Mutations in a minibinder against archaeal Alba

The target is the DNA/RNA-binding protein Alba, from Archaea.

Target sequence: MQRSSPPNHIFVGKKPVMSYAMSALIQLTQAGEIVVKARGMAISRAVDVAEIVTKRLGNGAFSVKDIRIGTEVVGEGSETRNVSSIEIVVGK

Starting binder sequence: DEEEKKEILERALIEFLKDGAEYIKDGEFTEDLLDSFQEFFEFAMGKKVSKEALLEFLEALQKAKEYNEEEGEKAARAFFEKVRRQ

Folding the sequences together gives this model.
Amino acid sequence: MQRSSPPNHIFVGKKPVMSYAMSALIQLTQAGEIVVKARGMAISRAVDVAEIVTKRLGNGAFSVKDIRIGTEVVGEGSETRNVSSIEIVVGK
Amino acid sequence: DEEEKKEILERALIEFLKDGAEYIKDGEFTEDLLDSFQEFFEFAMGKKVSKEALLEFLEALQKAKEYNEEEGEKAARAFFEKVRRQ
């Protein structure tokens, strides 16, 4: 079985935003920096996670360091689509 | 700087517990969220807590918050300190 997720990267999916925020804070205290990632409709949820961690929980200890946006191709063969993506770097 | 990390985690734990109580009140509490609360609580406190104990506390916290916000804050801090002293 292979896993390709980098340590300290969080891909935001369908779980509650608070679940991702809790995981993010654990990783922040361990690694000092995380990357919150999302695609398409989940992008706003990734922003929510970053905002919760930096504005509500860290008391100024963490901030957004970089925001990267882009386009990813998803799907296979002739069924591919372009979808927006975001990567939000959060750290001390 | 270990003291700074502890302070961050303790503050966050109080806020997460208060938010968890709101999810129960709103009927939006999920097993995934409970798993996440358990993991975070155990990481922040360095102590084991059962899901049943955590859920019972969150329900009690929700009721305290319905009384007023100050009572909710007191309940969250009291639970945190009680577990820390174990």

All structures and outcomes here are computed predictions rather than measurements, and real binding may differ.

The first variant, L to H at position 9 in the binder's first helix, is inferior by the score to the starting design, which remains the baseline. Histidine keeps leucine's contact with target T29 and adds a hydrogen bond to it. However, binder K5 loses its hydrogen bond to the T29 backbone, and binder F16 loses contact with target A21 and L57. The new polar bond apparently does not repay these losses.

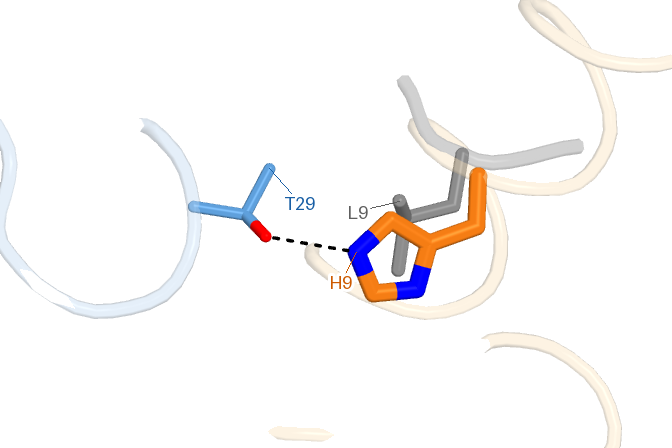
L to H at position 9 beside target T29, with the old side chain in gray, the new one in orange and the target in blue. Throughout, dashed lines are the polar contacts of just the one model drawn; the text follows the consensus of the predictions, so the two can differ.

Combining F to Y at position 16 with F to Y at position 40 gives a far inferior score. In the baseline, binder F16 in the first helix lies against target M18, A21, M22 and L57, while binder F40 in the second covers target M22, L25 and I26. The variant cannot be placed reliably on the target. Burying a hydroxyl on this nonpolar surface may be costly, but the pair does not reveal which mutation is responsible.

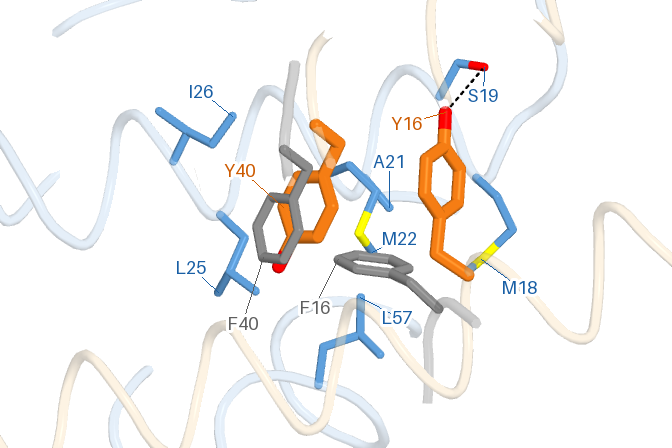
F to Y at positions 16 and 40, with target M18, S19, A21, M22, L25, I26 and L57.

I to V at position 14, in the first helix, is superior by the score and enters the baseline. Neither side chain makes lasting contact with the target. Elsewhere, binder K5 settles against target T29 and binder S36 loses contact with target M22, small shifts that do not clearly explain the gain.

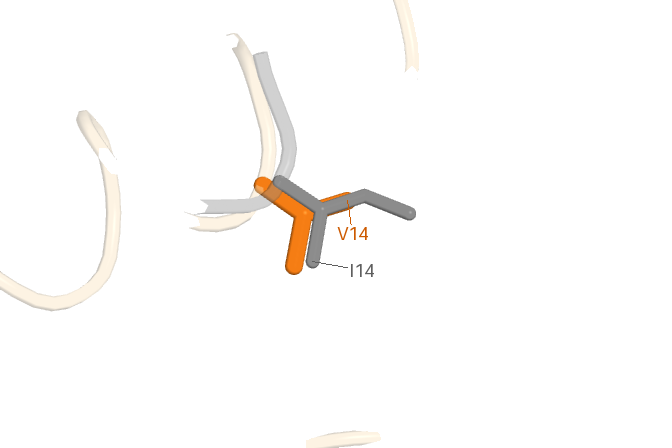
I to V at position 14, with no target residue near enough to show.

The next variant carries A to I at position 12, D to F at position 19, T to W at position 30 and F to W at position 37, and is inferior by the score. Binder I12 reaches target M22 and L25 in addition to L57, but F19 gives up the aspartate's salt bridge to target R56 and its contact with M18. Binder W30, in a loop that previously grazed target P16, finds no stable partner, and W37 keeps target M22 but loses M18. Binder K5 and I8 also part from target T29 and F62, respectively. The added bulk seems to displace more than it supplies, although no single mutation can be blamed.

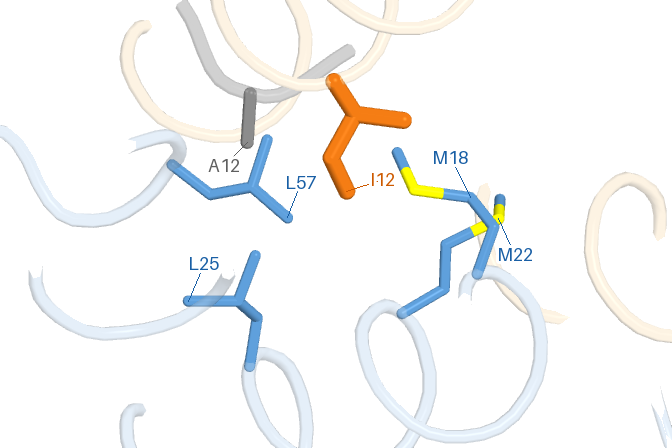
A to I at position 12, with target M18, M22, L25 and L57.

E to M at position 4 together with F to L at position 37 is inferior to the baseline. Binder E4 only brushes target A61, and methionine makes no lasting contact. The smaller L37 retains target M22 but no longer reaches M18. Binder D32 gains contacts with target K15 and S19, yet binder R11 loses its hydrogen bond to target N59 and binder L33 leaves target P16. These losses may outweigh the gains.

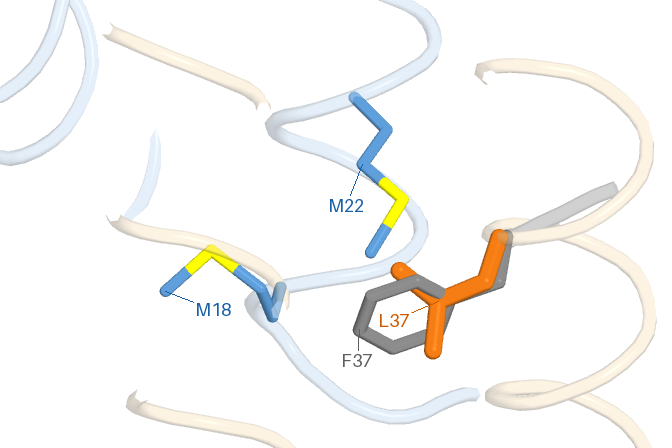
F to L at position 37, with target M18 and M22.

With Y to W at position 23 and D to S at position 32, the score is inferior. The larger ring of binder W23 adds target M22 to the existing contact with M18, while position 32 stays only loosely associated with the target near K15 and S19. A possible cost lies elsewhere: the hydrogen bond from binder R11 to target N59 disappears, as do the contacts of binder F16 with target A21 and binder D19 with target M18.

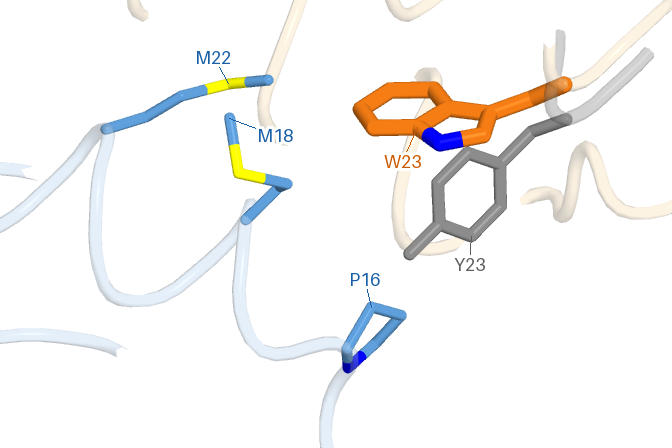
Y to W at position 23, with target P16, M18 and M22.

F to I at position 40 is far inferior by the score. Phenylalanine spans target M22, L25 and I26, whereas the isoleucine variant has no dependable modelled position on the target. Since both residues are nonpolar, hydrophobicity alone appears insufficient here. The shorter, branched side chain probably cannot cover the patch as a broad ring does.

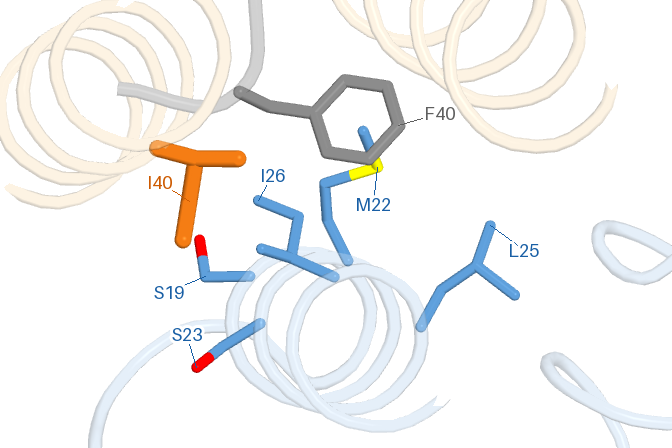
F to I at position 40, with target S19, M22, S23, L25 and I26.

L to I at position 33, in the second helix, is superior by the score and is carried forward. Both isomers touch target P16 and M18, so the visible differences are indirect. Binder Y23 and F29 gain contact with target P16, and binder L9 with target L25, while binder D19 loses target M18. Branching closer to the backbone may let the neighbouring rings close around the target's proline.

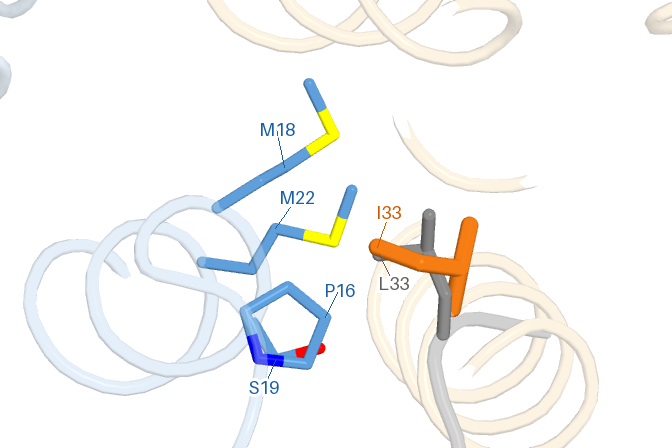
L to I at position 33, with target P16, M18, S19 and M22.

A variant pairing E to L at position 15 with F to L at position 43 is far inferior to this baseline. Binder L15 touches target L57 just as glutamate does, while L43 keeps target I26 but loses the ring's contact with Q30. Binder I33 also separates from target M18. Either the shorter reach at position 43 or the removal of a negative charge near target R56 could contribute.

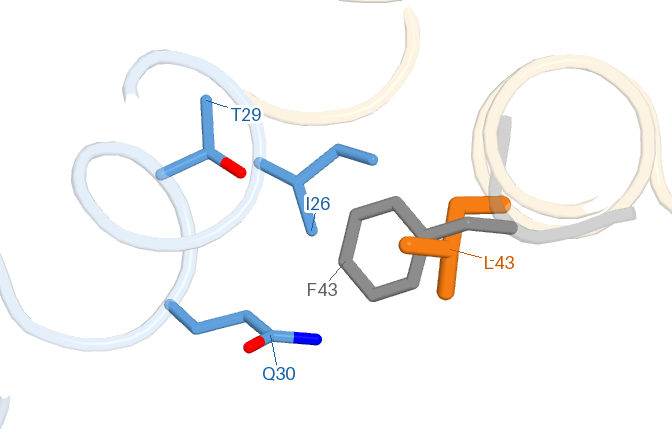
F to L at position 43, with target I26, T29 and Q30.

On its own, E to I at position 15 is far inferior by the score. Isoleucine rests against target R56 as well as L57, but the recently gained contacts of binder L9 with target L25, and of binder Y23 and F29 with target P16, all vanish. An acidic side chain may suit the vicinity of the positively charged arginine better than a nonpolar one, even without a direct salt bridge.

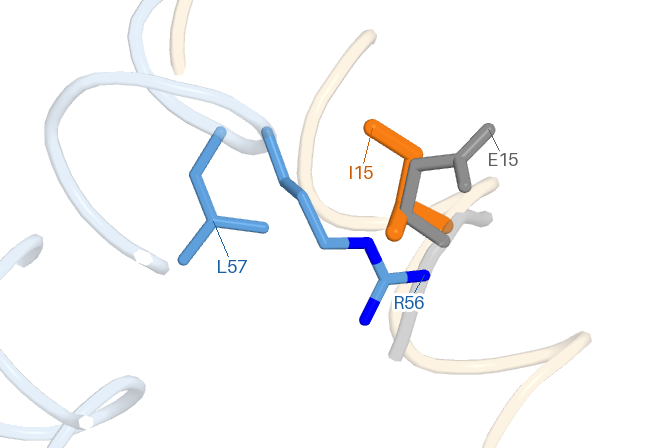
E to I at position 15, with target R56 and L57.

E to D at position 15 combined with F to Y at position 16 yields a far inferior score. Aspartate preserves both the charge and the contact with target L57. Binder Y16 still lies against target M18, M22 and L57, but trades nonpolar contact with A21 for hydrogen bonds to the backbone of A21 and M22. Binder Y23 and F29 lose target P16. Both variants containing Y16 fare badly, which suggests that a hydroxyl fits poorly against a helix whose backbone is already hydrogen bonded, though neither isolates it.

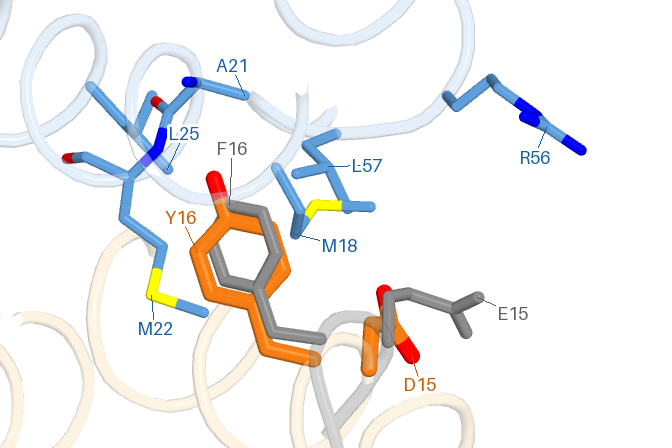
F to Y at position 16 and E to D at position 15, with target M18, A21, M22, L25, R56 and L57.

I to L at position 8 with F to Y at position 29 is superior by the score, and both join the baseline. Binder L8 keeps the contact with target G58 and also reaches F62. In the binder's loop, Y29 stays against target K14, K15 and P16 and adds a hydrogen bond to the K14 backbone. Each mutation adds an interaction at an edge of the interface without sacrificing another, and either could account for the gain.

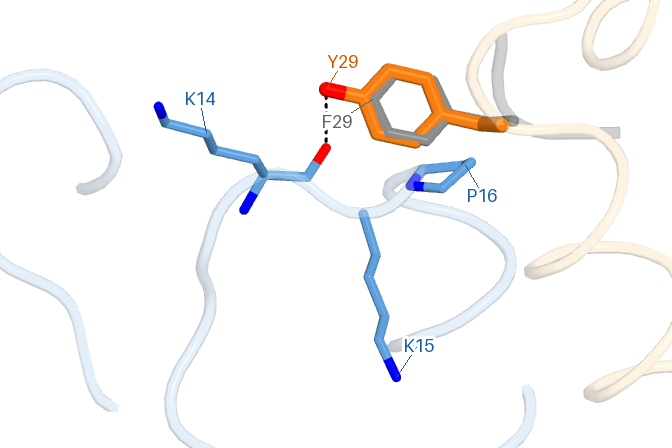
F to Y at position 29, with target K14, K15 and P16.

The next variant combines F to I at position 16, F to L at position 37, A to K at position 60 and A to D at position 78. It is superior by the score and becomes the baseline. Binder I16 retains target M18, M22 and L57 but not A21, and L37 retains target M22. Binder positions 60 and 78, in the third and fourth helices, have no stable target contact before or after. Binder D32 gains a backbone hydrogen bond with target S19, while binder Y29 loses its bond to target K14, and binder E15 and Y23 loosen from target L57 and P16, respectively. The contacts do not explain the improvement, but smaller nonpolar residues are evidently tolerated at positions 16 and 37 in this combination.

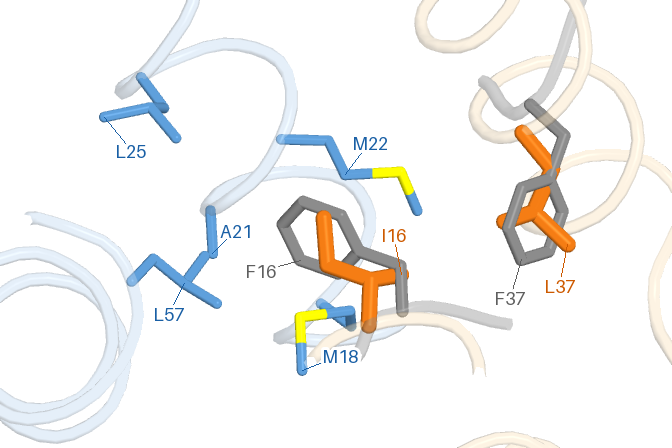
F to I at position 16 and F to L at position 37, with target M18, A21, M22, L25 and L57.

F to Y at position 40 plus F to Y at position 43 is about level with the baseline by the score and is not retained. Binder Y40 still covers target M22, L25 and I26, and Y43 keeps target I26 and Q30 while adding a hydrogen bond to T29. The tolerance of Y40 here supports the need for a ring at that position and points toward Y16 as the problem in the earlier double tyrosine variant, although the surrounding sequence has since changed.

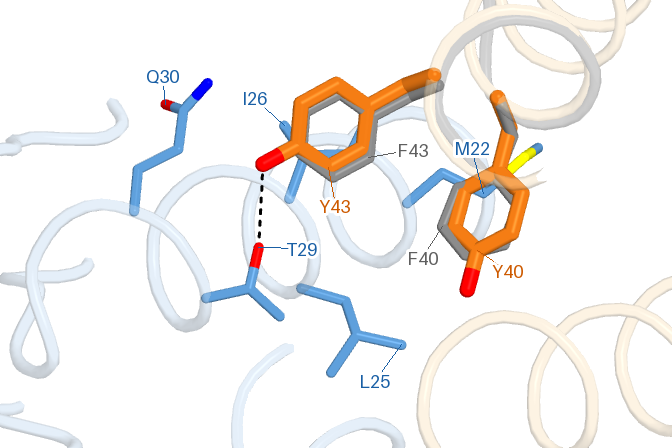
F to Y at positions 40 and 43, with target M22, L25, I26, T29 and Q30.

F to W at position 43 is inferior by the score. Tryptophan stays on target I26 but exchanges Q30 for T29. The leucine variant at this position also loses target Q30, whereas tyrosine keeps it, suggesting that a six-membered ring best fits between I26 and Q30.

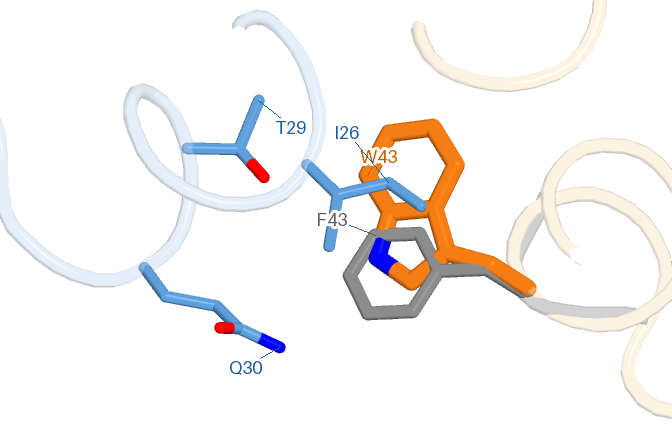
F to W at position 43, with target I26, T29 and Q30.

E to D at position 15, taken alone, is roughly equivalent by the score, and the baseline keeps glutamate. Binder E15 only grazes target R56 and L57, while aspartate sits more firmly against L57. Charge therefore seems to matter more than length here, and the earlier drop with D15 and Y16 more likely stems from the tyrosine.

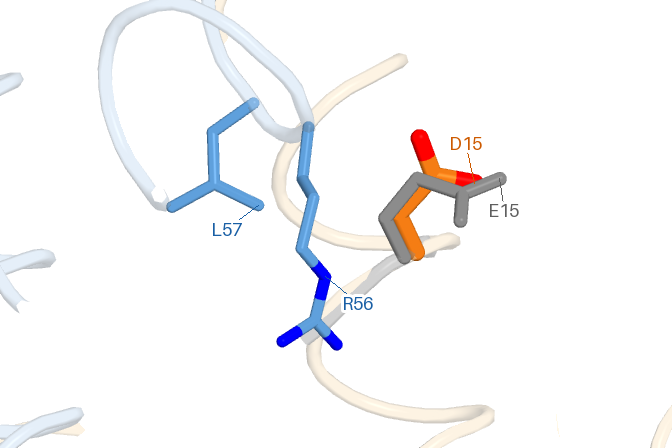
E to D at position 15, with target R56 and L57.

The best design overall carries L8, V14, I16, Y29, I33, L37, K60 and D78. It is far superior to the starting design by the score, and its interface is predicted with confidence.

Final binder sequence: DEEEKKELLERALVEILKDGAEYIKDGEYTEDILDSLQEFFEFAMGKKVSKEALLEFLEKLQKAKEYNEEEGEKAARDFFEKVRRQ

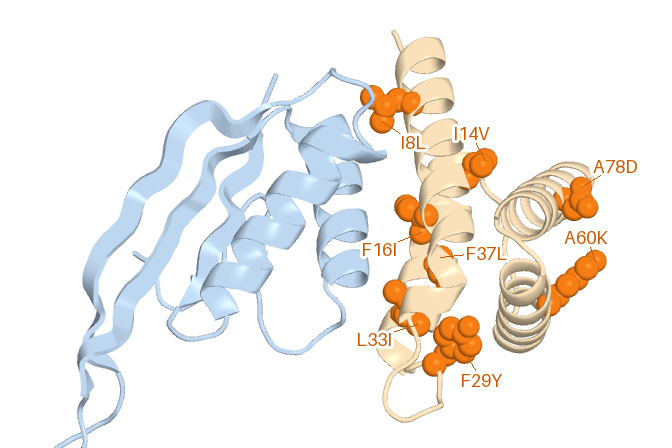
The final complex, with the target in pale blue, the binder in pale orange and side chains that differ from the start as orange spheres.

The predictions favor a binder that lays two helices over the nonpolar surface formed by Alba's M18, M22, L25, I26 and L57. At the centre, they favor a nonpolar side chain at binder position 16, a phenylalanine-sized ring at positions 40 and 43, and isoleucine at position 33 against target P16 and M18. Binder L8, L9, A12, Y23 and L37 complete this cover, and an acidic residue is preferred at position 15. Around it, polar links join binder K5 to the backbone of target T29, binder R11 to target N59, binder D19 to target R56, and binder D32 and S36 to target S19.

The predictions disfavor histidine at binder position 9, a nonpolar residue at 15, isoleucine at 40, tryptophan at 43 and probably tyrosine at 16. An extra hydrogen bond or a bulkier side chain tends not to help when it comes at the expense of established contacts elsewhere.